# A nanobody against a bacterial DUF4258 domain-containing protein

Target, the DUF4258 protein: MTINDIQSKIKSKQYSFSDHAVKRMIKRAIYRHEVEDAINQGEIIEEYPDDKYSPSCLIYGKTSKGRDLHVQVSVPPTTVIITAYEPDPKEWLNCKIRR

Starting nanobody: EVQLVESGGGLVQPGGSLRLSCAASGFNDSRYNMYWVRQAPGKGLEWVATIRGIDGLAYYVDSVKGRFTISRDNAKKSLYLQMNSLRAEDTAVYYCARRRGGYYQGSGGGGDYPYRGQGTLVTVSS

Here is the predicted structure of the unmutated complex.
């Protein structure tokens, strides 16, 4: 799966948010349009092919207003936003490398 | 089951070189970011180097830049750390490592490397 496959699902509204993602987005003041912006501008930075429930990946992108987000997404055909957060620079080098 | 086995450690004089090896099994190691981390006596784990699964790019802690090289052989399921110009402060047990998958399980703590081998001891001493 490529970033383009995920972006296509986002643009066609063929995706959903997990309950976990919604709860985290509320606490972190992250809105749906910001998640969509980040994915549409983003790149896959980690893959989790052996994820317990389904394969997933981590996308880094900026919102239209420059906010840095990480979004974890199940890979197609079932496209689900698993979580979203702002990467902590103490744990991430340049928002892309987990240290 | 994820298994990582380190080898190649030993006693070396300052300025010397060693090459560490790591055999990986039980997961698709070529798609994961892989890590070398080390633990000096009485200290916590220190991140040393990462090689990204996505693009194979390598990243290093500042104290080892220019001296250490991480590399991967996907056909052999092996990860390597070439260590040159070794210093006494490089003395540590070195671990080949992988982080937890996913943010929900693995984005919490710096220095949390639940998937690592037994380690291989590198002693840099006169």
């Amino acid at each position: 799966m490529t970033i383009n496959d995920i972006q296509s699902k986002i643009k066609s509204k063929q995706y959903s948010f997990s309950d976990h993602a919604v709860k985290r987005m509320i606490k972190r003041a992250i809105y749906r349009h910001e998640v969509e912006d980040a994915i549409n501008q983003g790149e896959i930075i980690e893959e989790y092919p052996d994820d317990k429930y389904s394969p997933s990946c981590l996308i880094y992108g900026k919102t239209s207003k420059g906010r840095d987000l990480h979004v974890q997404v199940s890979v197609p055909p079932t496209t689900v936003i698993i979580t979203a957060y702002e990467p902590d620079p103490k744990e991430w080098l340049n928002c892309k490398i987990r240290r | 089951e994820v298994q990582l086995v380190e080898s190649g450690g030993g006693l070396v004089q300052p300025g010397g070189s060693l090459r560490l090896s790591c055999a990986a099994s039980g997961f698709n190691d070529s798609r994961y970011n892989m890590y070398w981390v080390r633990q000096a006596p009485g200290k916590g784990l220190e991140w040393v180097a990462t090689i990204r699964g996505i693009d194979g790019l390598a990243y290093y802690v500042d104290s080892v830049k220019g001296r250490f090289t991480i590399s991967r052989d996907n056909a052999k399921k092996s990860l390597y750390l070439q260590m040159n110009s070794l210093r006494a402060e490089d003395t540590a047990v070195y671990y080949c490592a992988r982080r937890r998958g996913g943010y929900y399980q693995g984005s919490g703590g710096g220095g949390d490397y639940p998937y690592r081998g037994q380690g291989t001891l590198v002693t840099v001493s006169s």

The site includes the target's largely acidic stretch from Glu43 to Asp51, a strand surface around Gln72 and Tyr85, helical Arg24 and Arg28, and a basic tail ending in Ile97, Arg98 and Arg99. Of the binder's variable loops, CDR1 meets the acidic stretch, CDR2 lies against Ile97, and CDR3 reaches both strands and tail. Residues are numbered sequentially along each chain, without an antibody scheme.

All structures and binding effects described here come from computational prediction, with none measured in a laboratory. Each candidate is built from and compared with the template, the best design so far.

## CDR3 and the flanking loops

With phenylalanine in place of Tyr104, predicted binding is essentially unchanged. Neither ring keeps a lasting contact with the target, so the hydroxyl appears dispensable in this template.

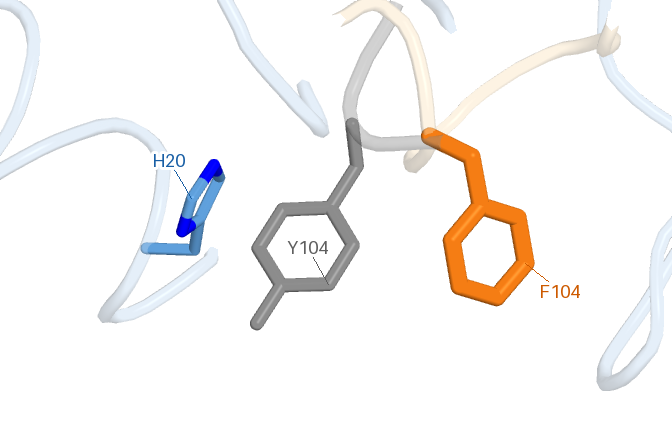
Phenylalanine (orange) in place of binder Tyr104 (gray), with target His20 in blue. Only one of the repeated predictions is pictured each time, with dashes for its possible hydrogen bonds; a bond that most other predictions lack is treated as absent in the text.

A candidate with lysine in place of Arg31, glutamine in place of Arg52, tyrosine in place of Arg99 and tryptophan in place of Gly102 is expected to be a much weaker binder. It cannot be placed reliably on the target. The substitutions put at risk a salt bridge to target Glu47 and hydrogen bonds to the tail's backbone, but none can be blamed individually.

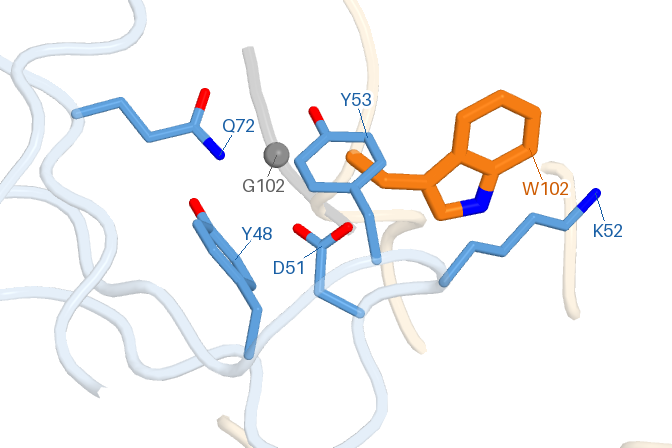
Tryptophan in place of binder Gly102, with target Tyr48, Asp51, Tyr53 and Gln72.

Serine in place of Arg31 and glutamate in place of Arg99 have a negative predicted effect, and the binding geometry becomes uncertain. Binder Arg99 sits near the like-charged target Arg98, yet also packs against it and hydrogen-bonds to the tail. Disturbing those contacts, or the bridge to target Glu47, may outweigh any relief of repulsion.

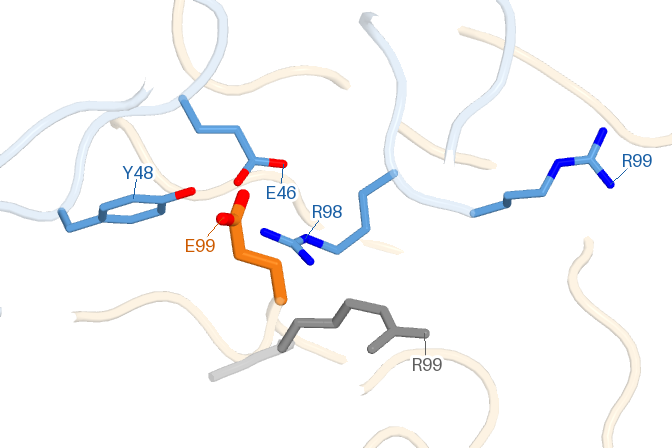
Glutamate in place of binder Arg99, with target Glu46, Tyr48, Arg98 and Arg99.

Tyrosine in place of Ser107 leaves predicted binding about level. The serine grazes target Tyr85 and Glu91, while the larger ring only brushes another patch, around target His20 and Thr83.

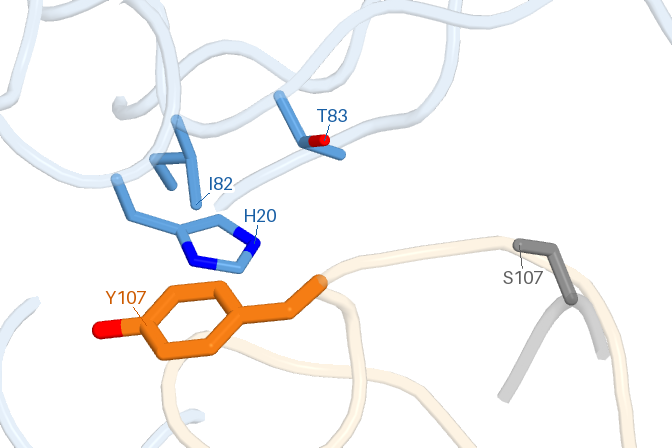
Tyrosine in place of binder Ser107, with target His20, Ile82 and Thr83 and the template overlaid on the new pose.

Predicted binding is far weaker with leucine in place of Tyr59, methionine in place of Gly101, phenylalanine in place of Gly102 and tryptophan in place of Gly106. No dependable complex emerges. Replacing so many glycines could crowd CDR3, and the binder also gives up the ring that rests on target Ile97.

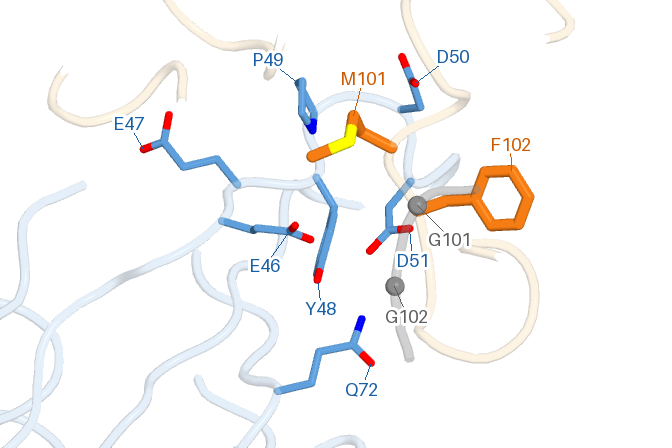
Methionine and phenylalanine in place of binder Gly101 and Gly102, with target Tyr48, Asp51 and Gln72.

For phenylalanine in place of Tyr103, the predicted effect is neutral. The tyrosine hydrogen-bonds to target Arg28 and lies against Thr83 and Tyr85, whereas phenylalanine settles on target Lys52 and Tyr53. Its backbone hydrogen bond moves from target Gln72 to Asp51, and binder Arg52 gains a salt bridge to target Glu43. The exchanges seem to cancel.

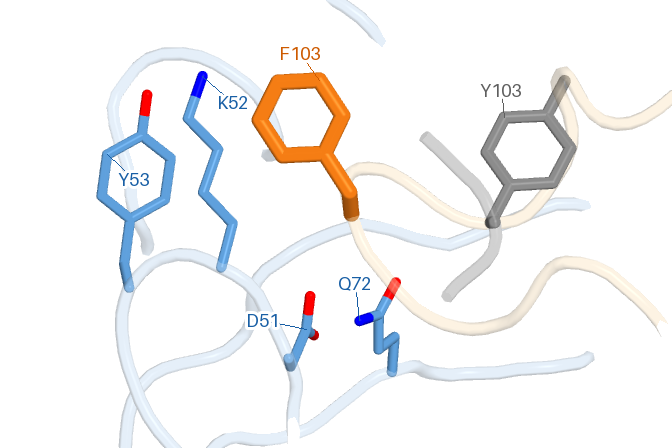
Phenylalanine in place of binder Tyr103, with target Asp51, Lys52, Tyr53 and Gln72 and the template overlaid on the new pose.

Glutamate in place of Gly108 makes little difference to predicted binding. A glancing contact with target Glu91 gives way to salt bridges with target Arg24 and Arg28. However, binder Tyr103 loses its backbone hydrogen bond to target Gln72, which may offset the charge pairing.

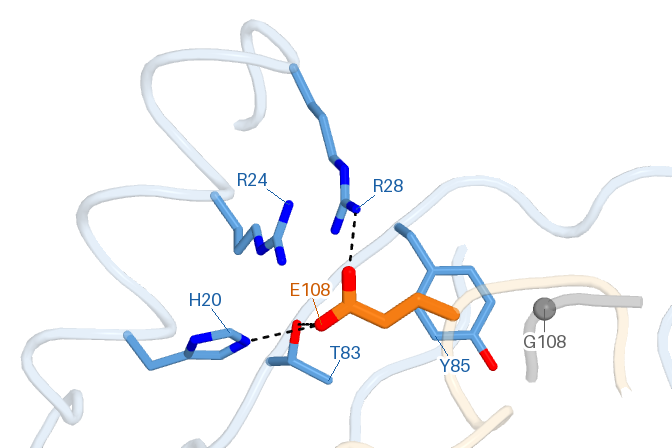
Glutamate in place of binder Gly108, with target Arg24 and Arg28 and the template overlaid on the new pose.

The next candidate carries histidine in place of Tyr32, tyrosine in place of Asn33, and glutamate in place of both Tyr103 and Gly106. It is expected to be a far weaker binder, and its position is unresolved. Packing on target Pro49, a hydrogen bond to Glu46 and aromatic contact with the strands are all at stake together.

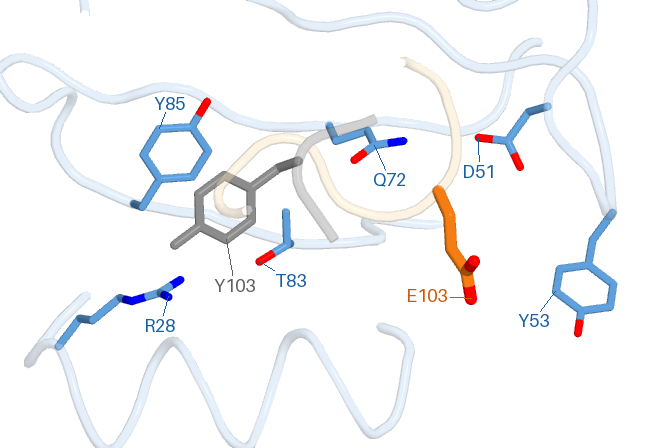
Glutamate in place of binder Tyr103, overlaid on the template's pose, with target Arg28, Gln72, Thr83 and Tyr85.

Combining serine in place of Gly101 with tyrosine in place of Ser107 leaves predicted binding much the same. Ser101 packs against target Tyr48, which glycine only skims, while Tyr107 finds no stable partner. The starting nanobody remains the template.

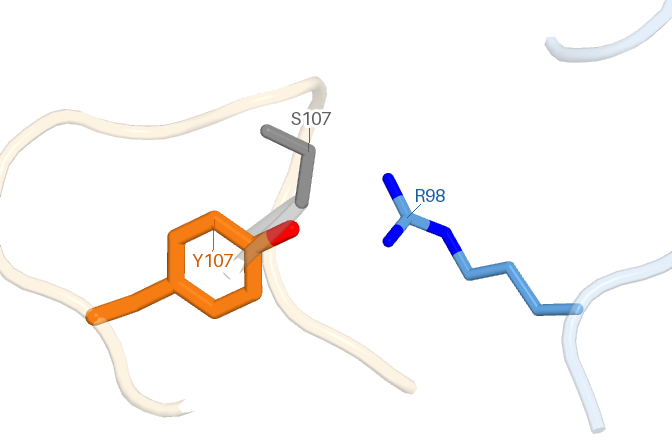
Tyrosine in place of binder Ser107, with target Arg98 and the template overlaid on the new pose.

## Around target Tyr48 and the tail

With proline in place of Gly102, predicted binding is much stronger, and this candidate becomes the template. Where glycine makes only faint contact, proline packs against target Tyr48, Leu58, Gln72 and Tyr85. Binder Tyr103 gains packing on target His20 and Ile82, and binder Asn33 shifts its hydrogen bond from target Glu46 to the Ile45 backbone. Proline's compact ring probably fills this largely hydrophobic patch while restricting the loop's motion.

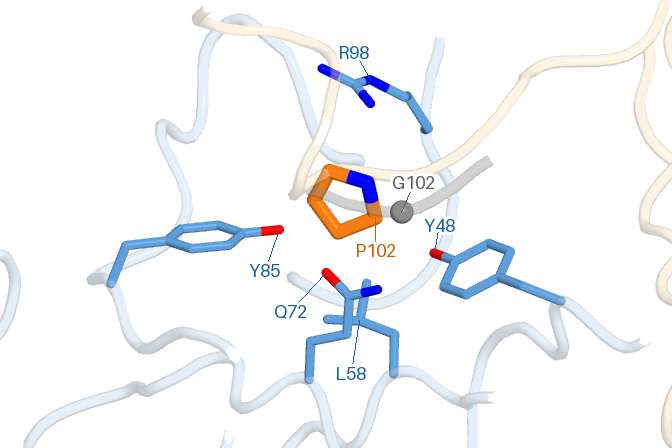
Proline in place of binder Gly102, with target Tyr48, Leu58, Gln72 and Tyr85.

Isoleucine in place of Tyr32 and tyrosine in place of Thr50 have a strongly negative predicted effect. Binder Tyr32 spans target Tyr48, Pro49 and Asp50 and hydrogen-bonds to the Asp50 backbone, but isoleucine reaches only Pro49. Binder Tyr50 adds contacts with target Arg98, while binder Tyr35 loses its packing there. Either substitution could be responsible.

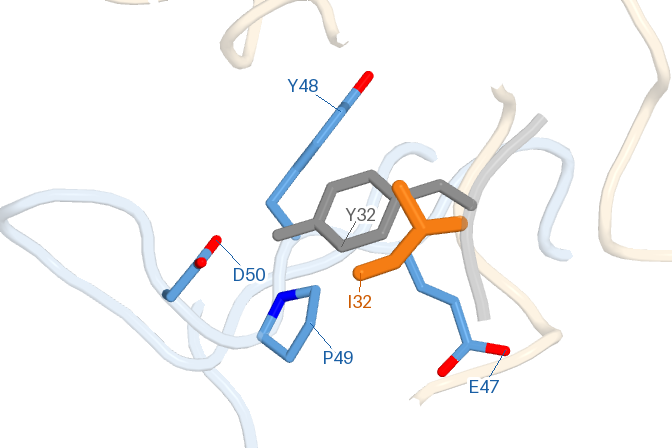
Isoleucine in place of binder Tyr32, with target Glu47, Tyr48, Pro49 and Asp50.

The candidate with threonine in place of Asn28 and aspartate in place of Arg100 is expected to be a stronger binder, and both substitutions enter the template. Thr28 has no persistent contact, where asparagine grazes target Asp50. Asp100 trades arginine's light touch on target Tyr48 for a backbone hydrogen bond to target Arg98, which binder Thr50 now also engages. Less positive charge near the basic tail may help, though the substitutions are not tested separately.

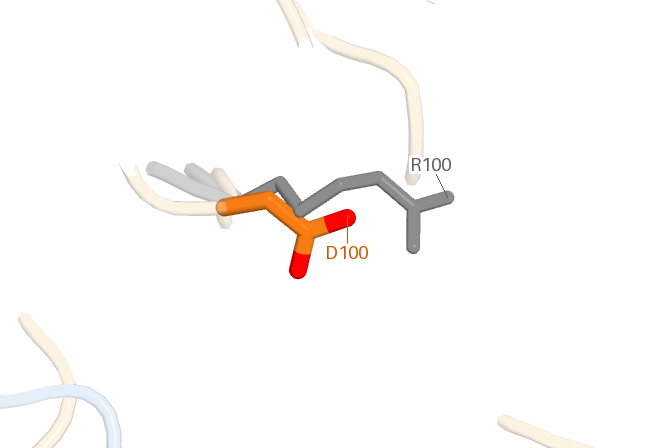
Aspartate in place of binder Arg100, with no target residue near enough to show.

Phenylalanine in place of each of Tyr32, Arg52 and Tyr103, plus histidine in place of Gly101, makes predicted binding much weaker. The complex is too uncertain to read contacts from. Possible costs include Tyr32's hydrogen bond to target Asp50 and crowding near target Tyr48.

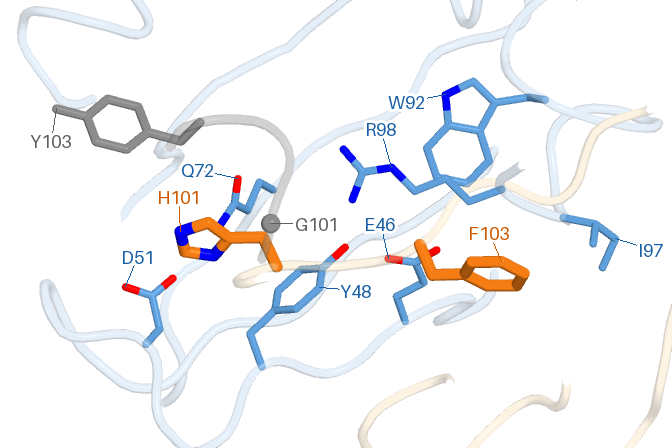
Phenylalanine and histidine in place of binder Tyr103 and Gly101, overlaid on the template's pose, with target Tyr48, Asp51, Gln72 and Arg98.

## The acidic loop and the helical arginines

Another candidate has histidine in place of Arg31, proline in place of Gly101, tyrosine in place of Gln105 and asparagine in place of Gly106. The predicted effect is positive, and all four pass into the template. Pro101 turns marginal contact into packing on target Tyr48 and Asp51. Asn106, at a previously unengaged position, hydrogen-bonds to target Arg24 and Arg28. His31 keeps target Pro49 but forfeits the Glu47 salt bridge, and position 105 stays peripheral. The contacts suggest Pro101 and Asn106 contribute, although neither is isolated.

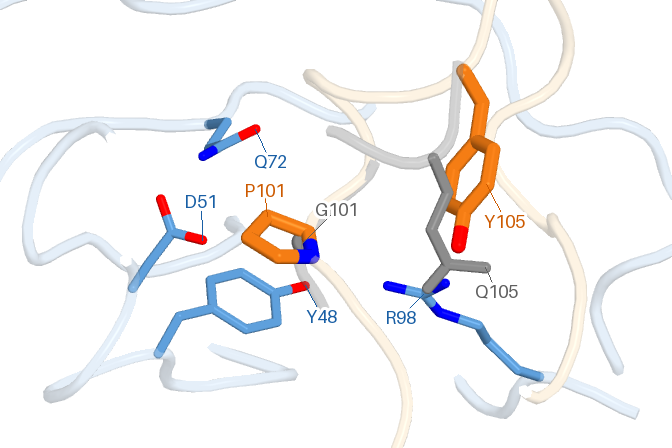
Proline and tyrosine in place of binder Gly101 and Gln105, with target Tyr48, Asp51, Gln72 and Arg98.

Predicted binding is weaker with serine in place of Thr28, tryptophan in place of Tyr32, lysine in place of Arg52 and leucine in place of Tyr104. In this template Tyr104 packs against and hydrogen-bonds to target Asp51, and leucine does neither. Lys52 leaves target Ile97 for the Ile45 backbone. These losses seem the likelier causes, since Ser28 preserves the hydrogen bonds that Thr28 now makes to target Asp50, and Trp32 still covers target Tyr48 and Pro49.

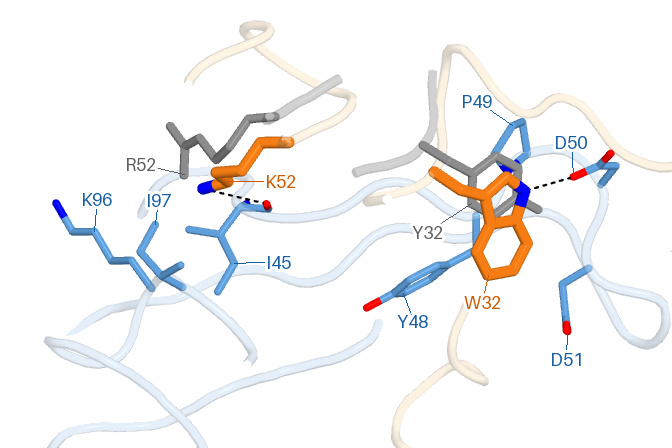
Tryptophan and lysine in place of binder Tyr32 and Arg52, with target Ile45, Tyr48, Pro49, Asp50 and Ile97.

Aspartate in place of Asn106 and serine in place of Gly108 yield a candidate expected to be a weaker binder. Asp106 exchanges hydrogen bonds to target Arg24 for a salt bridge, and Ser108 adds packing on target Asp88. Binder Gly110, however, loses its backbone hydrogen bonds to target Glu91 and Arg98, suggesting that the local gains disturb the loop's fit farther along.

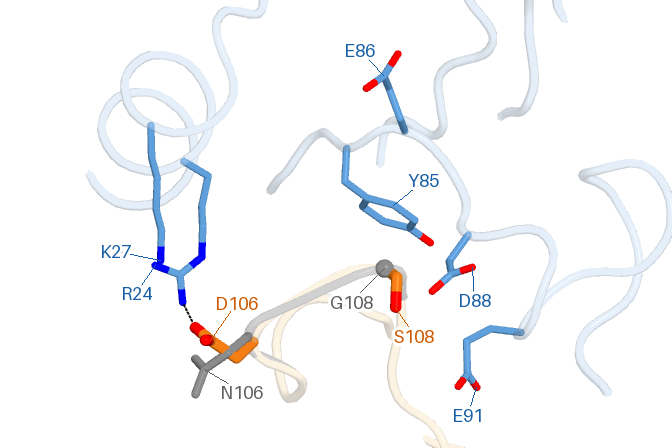
Aspartate and serine in place of binder Asn106 and Gly108, with target Arg24, Asp88 and Glu91.

## The whole interface

The best design carries Thr28, His31, Asp100, Pro101, Pro102, Tyr105 and Asn106, and is expected to be a much stronger binder than the starting nanobody. Its interface is predicted with confidence.

Final sequence: EVQLVESGGGLVQPGGSLRLSCAASGFTDSHYNMYWVRQAPGKGLEWVATIRGIDGLAYYVDSVKGRFTISRDNAKKSLYLQMNSLRAEDTAVYYCARRDPPYYYNSGGGGDYPYRGQGTLVTVSS

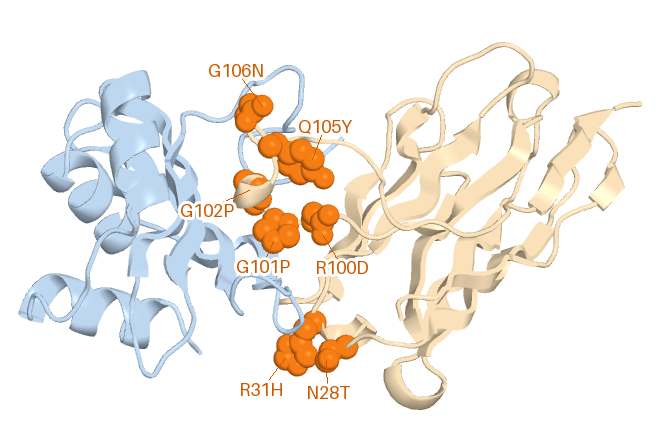
The final complex, with the target pale blue, the binder pale orange and side chains that differ from the start as orange spheres.

The predictions most clearly favor proline at binder position 102, against target Tyr48, Leu58 and Tyr85. They also favor Asp100, Pro101 and Asn106, though only as members of combined substitutions. Position 103 accepts tyrosine or phenylalanine in the starting design, while Tyr104 comes to engage target Asp51, so an idle residue can acquire a role as the loop changes.

Elsewhere, the favored binder keeps an aromatic, hydrogen-bonding Tyr32 over target Tyr48 to Asp50, with a small hydroxyl side chain at position 28. Binder Thr50, Arg52 and Tyr59 surround target Ile97, and binder Tyr35, Trp47 and Arg99 hold the rest of the tail.

The predictions discourage loading several CDR3 glycines with bulky side chains at once, replacing established contacts wholesale, or disturbing the backbone hydrogen bonds of binder Gly108 to Gly110. They give little reward for charge matching alone: candidates that add salt bridges to the target's helical arginines fare no better, while the largest gain comes with close packing by a compact, rigid residue.